Client: My target is a putative pre-16S rRNA nuclease from the Parcubacteria group: MKKLLGIDYGTVKIGLAIADDQMKMAVPYKIIKEADLQQQLVLIKKIIDSEDINEIVVGLPKKLNNDATEQTAITERFIETLKSFDLPVYDADERLTSQAAQQQGIVEDDAVAAMYILQSYLDRHYV

The starting design is a 69-residue minibinder: MTREEKVELLEEILRIAKREARESPKSGHVYKRFTKKLKEFMEENKDKNPDEKVVLELKRMAEKFLELQ

Folding the sequences together gives this model.
């Protein structure tokens, strides 16, 4: 059984979701409220160890017109830092999934946003 | 666990999730989605004896999910 962690990264609030490769269904897991990057990594590492996480998926807005947002650049730096955990880390285009849900007023919780990110990844890669 | 015990556990998780879908003011749509996916899993496995580890992990994830609310 492979276990996955989905991340909706923010500089103050981090939404987390979990899934496995058997049911292939993401569920909301936790919201981390922490502004310090090193402490964010400590908290995430504890979750990786306690939940036996094998793979990480991070939501990353893809550019539509070559302009990067500040949030995109911040998230890319976070992803690079996560690579120190010696686990596979993948990005997922959260704009298509998160933007559609936000336009419908569905996503109000960072853990639910992480759930949609992880589920989109599962639907594309874990058929 | 016996196959019957696994079915009973999945049915209890489903009952709880359906109640939360109806009663939760903010997370009802998440519980409705979970309920739909759980029903699909149960239907796909109705003529099988699913691995105990898979059933127990589903229970564990559902408990974490319910606690977040």
């Amino acid at each position: 059984m492979k276990k996955l962690l989905g991340i909706d990264y923010g500089t103050v609030k981090i939404g987390l979701a979990i899934a496995d490769d058997q049911m292939k269904m993401a569920v909301p897991y936790k919201i981390i409220k922490e502004a310090d990057l090193q402490q964010q990594l400590v908290l995430i590492k504890k979750i990786i160890d306690s939940e036996d996480i094998n793979e990480i998926v991070v939501g990353l807005p893809k550019k539509l017109n070559n302009d990067a947002t500040e949030q995109t650049a911040i998230t890319e730096r976070f992803i690079e830092t996560l690579k120190s955990f010696d686990l596979p880390v993948y990005d997922a285009d959260e704009r298509l999934t998160s933007q559609a849900a936000q336009q419908q007023g569905i996503v109000e919780d960072d853990a639910v946003a992480a759930m949609y990110i992880l589920q989109s990844y599962l639907d594309r890669h874990y058929v | 666990m016996t196959r019957e015990e696994k079915v009973e556990l999945l049915e209890e998780i489903l009952r709880i999730a359906k109640r939360e879908a109806r009663e939760s003011p903010k997370s009802g749509h998440v519980y409705k989605r979970f309920t739909k996916k759980l029903k699909e899993f149960m239907e796909e496995n109705k003529d099988k004896n699913p691995d105990e580890k898979v059933v127990l992990e589903l229970k564990r994830m559902a408990e974490k999910f319910l606690e977040l609310q």

How does it sit?

Consultant: Its second and third helices cover a largely nonpolar target surface that includes Met23, Met25, Val27 and Pro28. Binder Glu57 and Arg60 form salt bridges with target Lys3 and Glu51. All structures and outcomes here come from computed predictions, not measurements. Each round is compared with the reference, the best design so far.

Client: Binder Leu68, in helix 3, rests on target Pro28. What does L68W do?

Consultant: Predicted binding is about the same, so leucine stays. Tryptophan keeps that contact and reaches target Asp109, Ala111 and Val112, with no evident benefit.

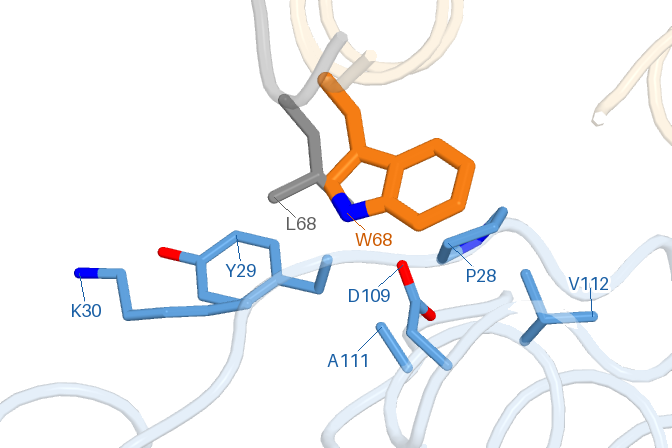
L68W near target Pro28, Asp109, Ala111 and Val112, with the old side chain gray, the new one orange and target residues blue. The close-ups each come from a single predicted structure, whose polar contacts are dashed; only those that persist from model to model count as bonds in the text.

Client: In helix 2, binder Lys37 lies against target Met25. What about K37I?

Consultant: That design is far less likely to bind, by the model. It has no reliable placement on the target, so contacts cannot explain why.

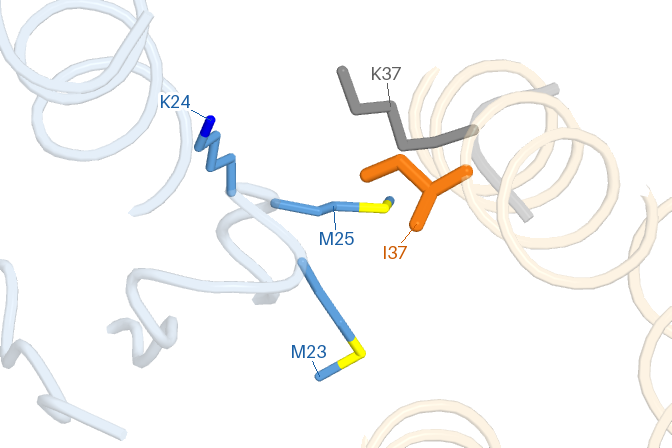
K37I beside target Met23, Lys24 and Met25.

Client: Ser27, in a binder loop, makes no lasting target contact. And S27Y?

Consultant: This swap is predicted to boost binding and enters the reference. Tyrosine lies against target Asp109 and Val112 and hydrogen-bonds to the aspartate, which also gains a salt bridge with binder Lys26. The larger side chain probably anchors the loop.

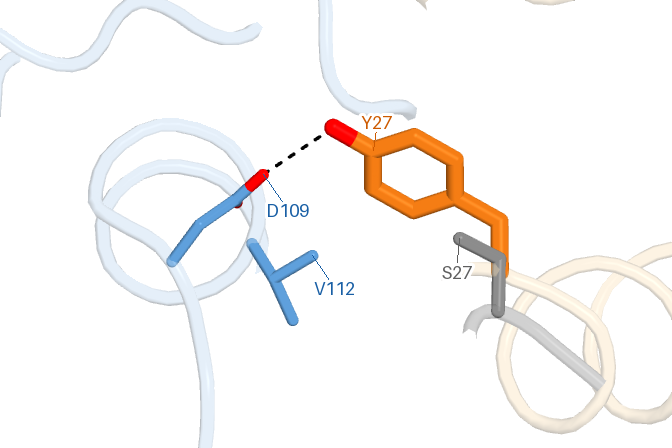
S27Y with target Asp109 and Val112.

Client: Back to binder Lys37, on target Met25: how does K37N fare?

Consultant: It is predicted to diminish binding, although asparagine still touches Met25. With isoleucine also unfavorable, lysine's long, flexible, helix-friendly chain may be what suits this spot.

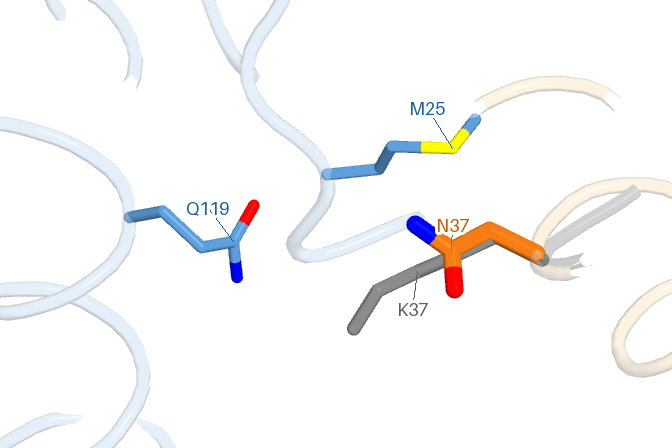
K37N with target Met25 and Gln119.

Client: What if L68D replaces the leucine on target Pro28?

Consultant: Binding becomes less likely, by the model. Aspartate loses Pro28 and only grazes target Tyr29. A short, charged group is probably a poor partner for proline's nonpolar ring.

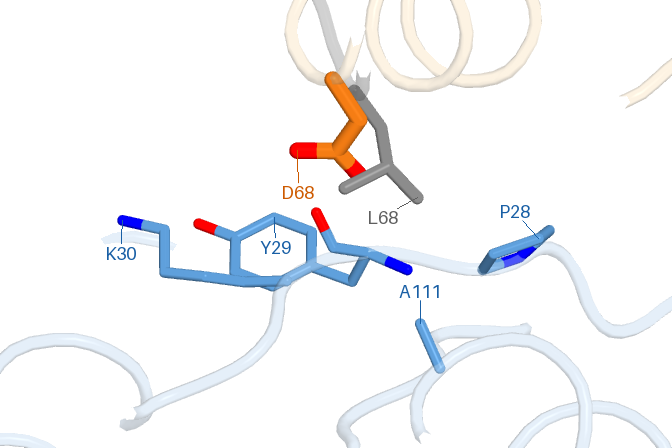
L68D near target Pro28 and Tyr29.

Client: Binder Phe65, in helix 3, also touches target Pro28. What comes of F65I?

Consultant: A large predicted boost to binding, so it joins S27Y in the reference. Isoleucine sits on target Val27. Binder Tyr27, Met61 and Leu68 gain contacts, while a few others disappear. The smaller, branched side chain may let the helices settle better.

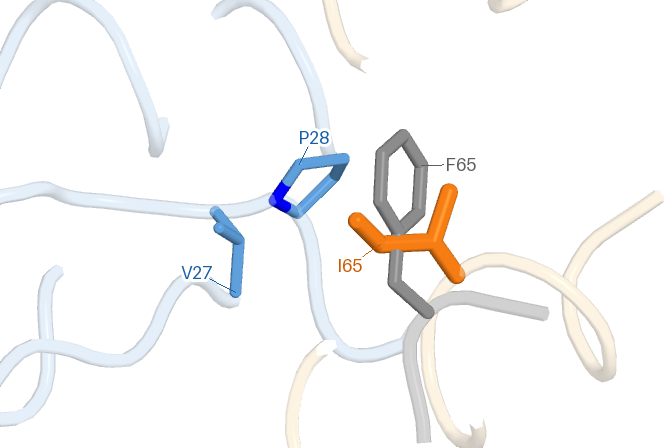
F65I beside target Val27 and Pro28.

Client: Binder Phe41, in helix 2, meets target Met23. What happens with F41A?

Consultant: The model makes it far less likely to bind. Alanine still touches Met23, but a methyl group presumably buries much less of it than a ring does.

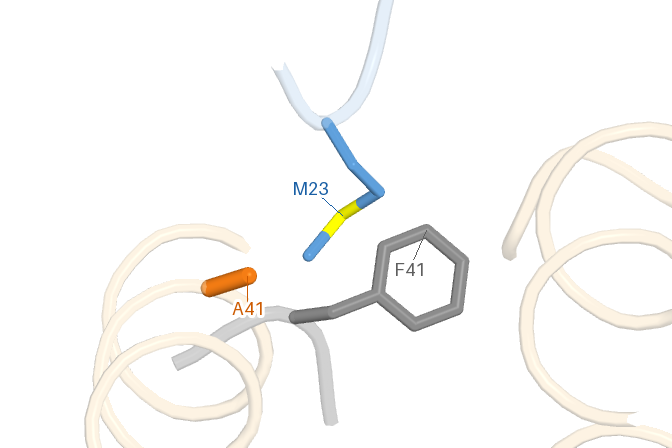
F41A with target Met23.

Client: And F41M, against that same methionine?

Consultant: It is predicted to diminish binding sharply, so Phe41 stays. The contact again survives, suggesting that a flexible nonpolar chain cannot replace a broad, rigid aromatic face.

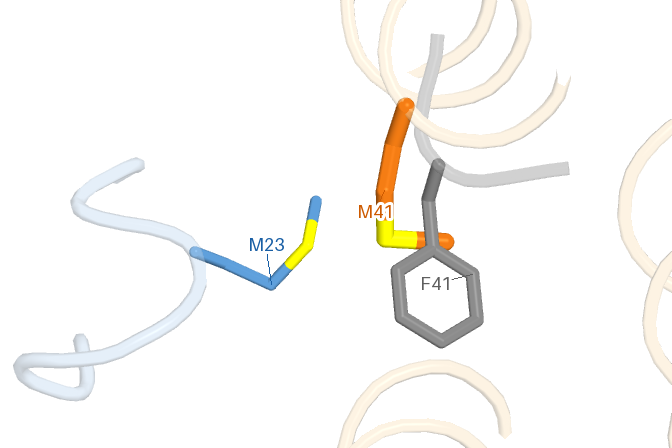
F41M with target Met23.

Client: Binder Tyr27 touches target Pro28 and Val112 and hydrogen-bonds to Asp109. How about Y27R?

Consultant: By the model, this variant is less likely to bind. Arginine forms a salt bridge with Asp109, but the ring's packing is gone and binder Lys26 loses its own bridge. The two positive residues may compete for one partner.

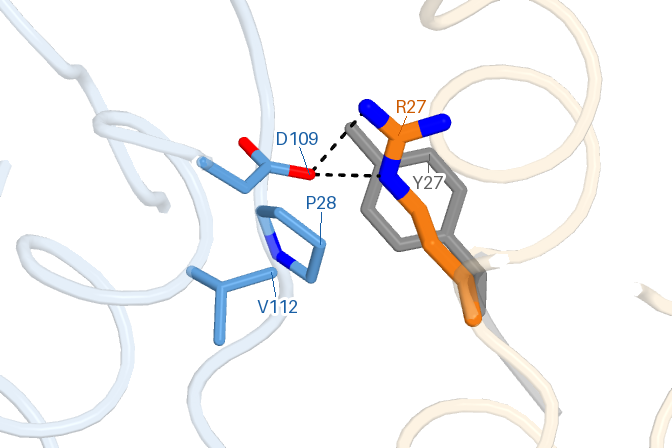
Y27R near target Pro28, Asp109 and Val112.

Client: Binder Met61, in helix 3, covers target Ala19 and Val27. What does M61S change?

Consultant: Little in predicted binding, and the reference stands. Serine retains Val27 while binder Ile65 picks up target Pro28, perhaps offsetting the lost bulk.

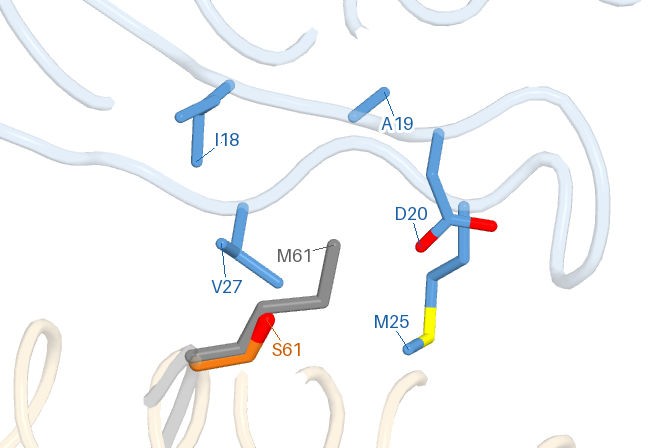
M61S near target Ala19 and Val27.

Client: Binder Val30, in helix 2, nestles against target Pro28 and Met115. And V30M?

Consultant: Binding is far less likely, by the model. Methionine keeps both partners and adds target Val112, so the contacts alone don't explain it. The site may be too tight for a longer chain.

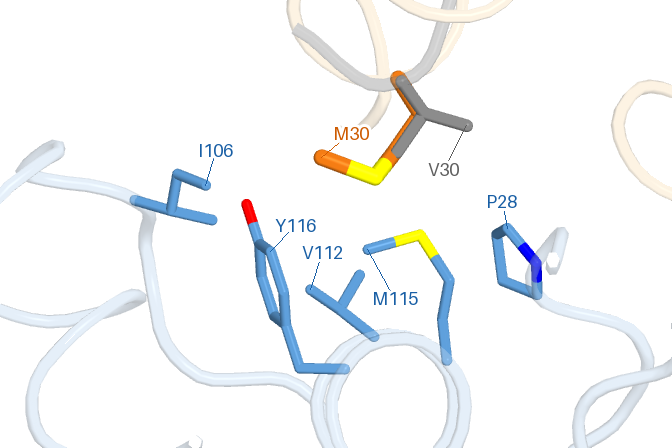
V30M among target Pro28, Val112 and Met115.

Client: Binder Glu57, in helix 3, touches target Met1 and pairs with Lys3, but lies near the negative Asp20. What about reversing its charge with E57R?

Consultant: Predicted binding holds level, and glutamate stays. Arginine bridges to target Asp20 and hydrogen-bonds to the Ala19 backbone, but now sits near the positive Lys3. Either charge meets both attraction and repulsion, which may even out.

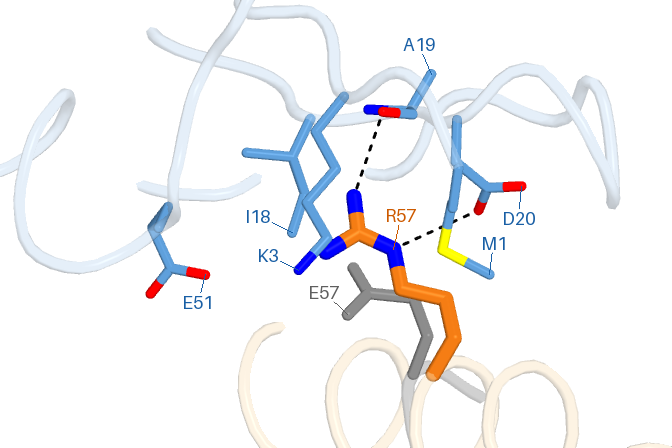
E57R with target Met1, Lys3, Ala19 and Asp20.

Client: Binder Leu68 now spans target Pro28, Tyr29 and Lys30. How does L68F do?

Consultant: It is predicted to diminish binding. Phenylalanine adds target Ala111, but binder Lys26 loses target Asp109 and binder Tyr27 loses Pro28. This ring may disturb the loop, though size alone is a doubtful cause, since tryptophan is tolerated in the starting design.

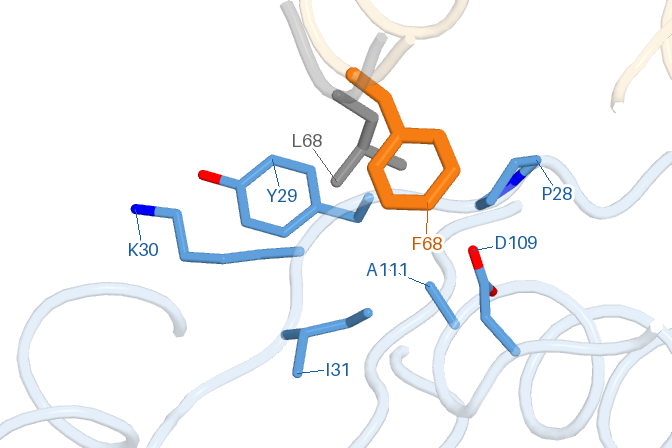
L68F near target Pro28, Tyr29, Lys30 and Ala111.

Client: Binder Lys64, in helix 3, leans on target Tyr29. What follows from K64G?

Consultant: The design is about as likely to bind, by the model, so the reference is unchanged. Glycine makes no stable contact, suggesting that lysine contributes little overall.

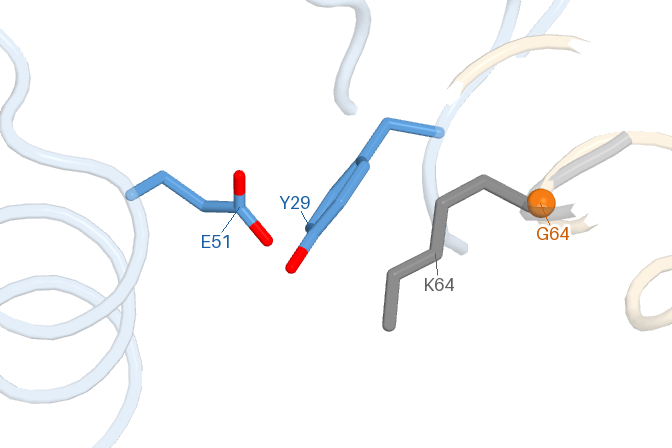
K64G with target Tyr29 and Glu51.

Client: Binder Lys53, in the same helix, just brushes target Met1. And K53M?

Consultant: The prediction hardly moves, and lysine is retained. Methionine also only skims Met1, so this position seems peripheral.

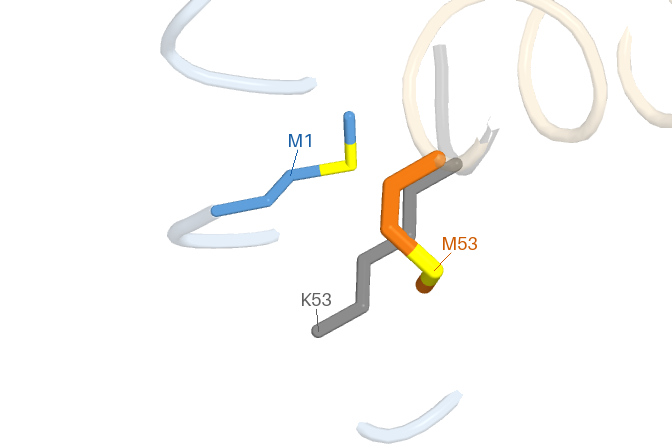
K53M beside target Met1.

Client: Returning to binder Lys64 on target Tyr29, what does K64A give?

Consultant: A design more likely to bind, by the model, and a new reference. Alanine keeps Tyr29, binder Leu68 reaches target Ala111, and binder Arg60 is no longer close to the like-charged target Lys3. Unlike glycine, alanine may shed lysine's bulk and charge while supporting both the helix and the contact.

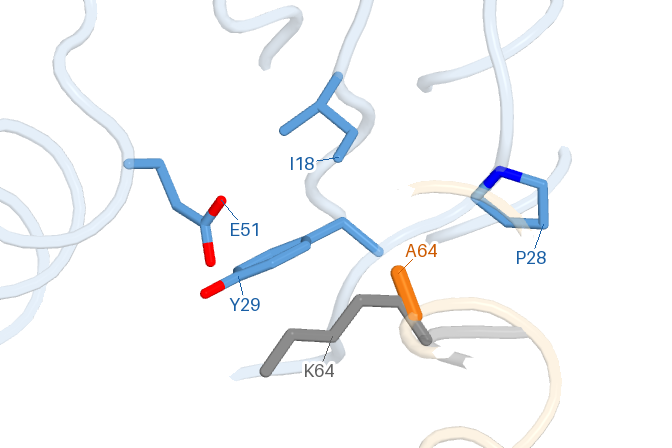
K64A near target Pro28, Tyr29 and Glu51.

Client: What about V30Y, where the binder's valine meets target Pro28 and Met115?

Consultant: That is predicted to diminish binding greatly. Tyrosine hydrogen-bonds to target Glu108 and touches Val112 and Met115, but leaves Pro28. As with methionine, extra bulk probably spoils a close fit.

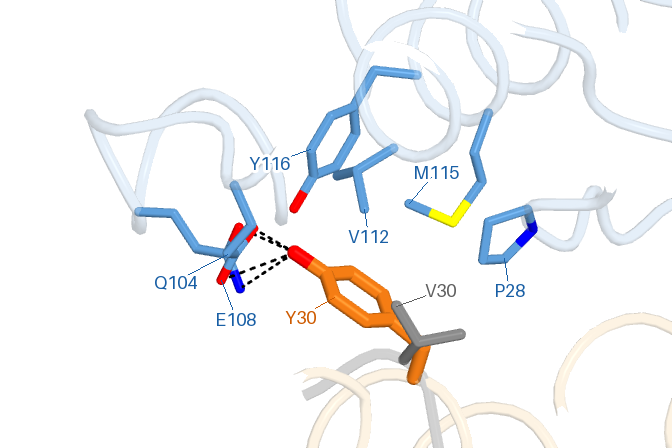
V30Y among target Pro28, Glu108, Val112 and Met115.

Client: Binder Tyr27 contacts target Val112 and hydrogen-bonds to Asp109. What does Y27F do?

Consultant: It leaves predicted binding much as it is, and tyrosine stays. Phenylalanine touches both residues without the hydrogen bond, so the ring appears to matter more than the hydroxyl.

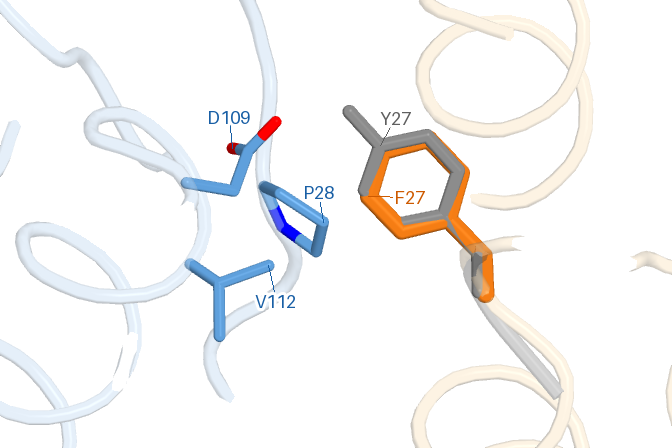
Y27F near target Pro28, Asp109 and Val112.

Client: Which design comes out best overall?

Consultant: S27Y+F65I+K64A, which is far more likely to bind than the start, by the model. Its sequence is: MTREEKVELLEEILRIAKREARESPKYGHVYKRFTKKLKEFMEENKDKNPDEKVVLELKRMAEAILELQ

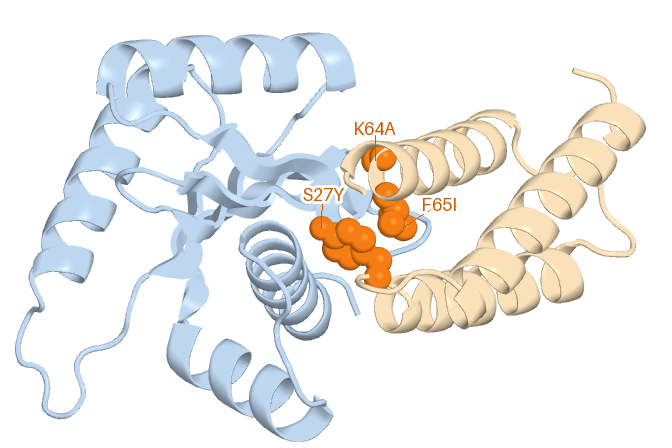
The whole final complex, with the target pale blue, the binder pale orange and the S27Y+F65I+K64A side chains as orange spheres.

Client: So what does this target want from a binder?

Consultant: The predictions favor closely fitted, mostly nonpolar contacts. In binder helix 2, that means compact Val30 against target Pro28 and Met115, long Lys37 along target Met25, and aromatic Phe41 on target Met23. In helix 3, they favor small Ala64 on target Tyr29, branched Ile65 on target Val27, and leucine at 68 over target Pro28. The binder loop does best with an aromatic ring at 27 against target Asp109 and Val112, and with its Lys26 paired to that aspartate. Binder positions 53, 57 and 61 each tolerate the one swap tried.

The predictions argue against enlarging binder Val30, removing the ring at 41, putting isoleucine or asparagine at 37, arginine at 27, or aspartate or phenylalanine at 68. An added contact or hydrogen bond is not enough to improve predicted binding, so judge each swap by what happens to the interface around it too.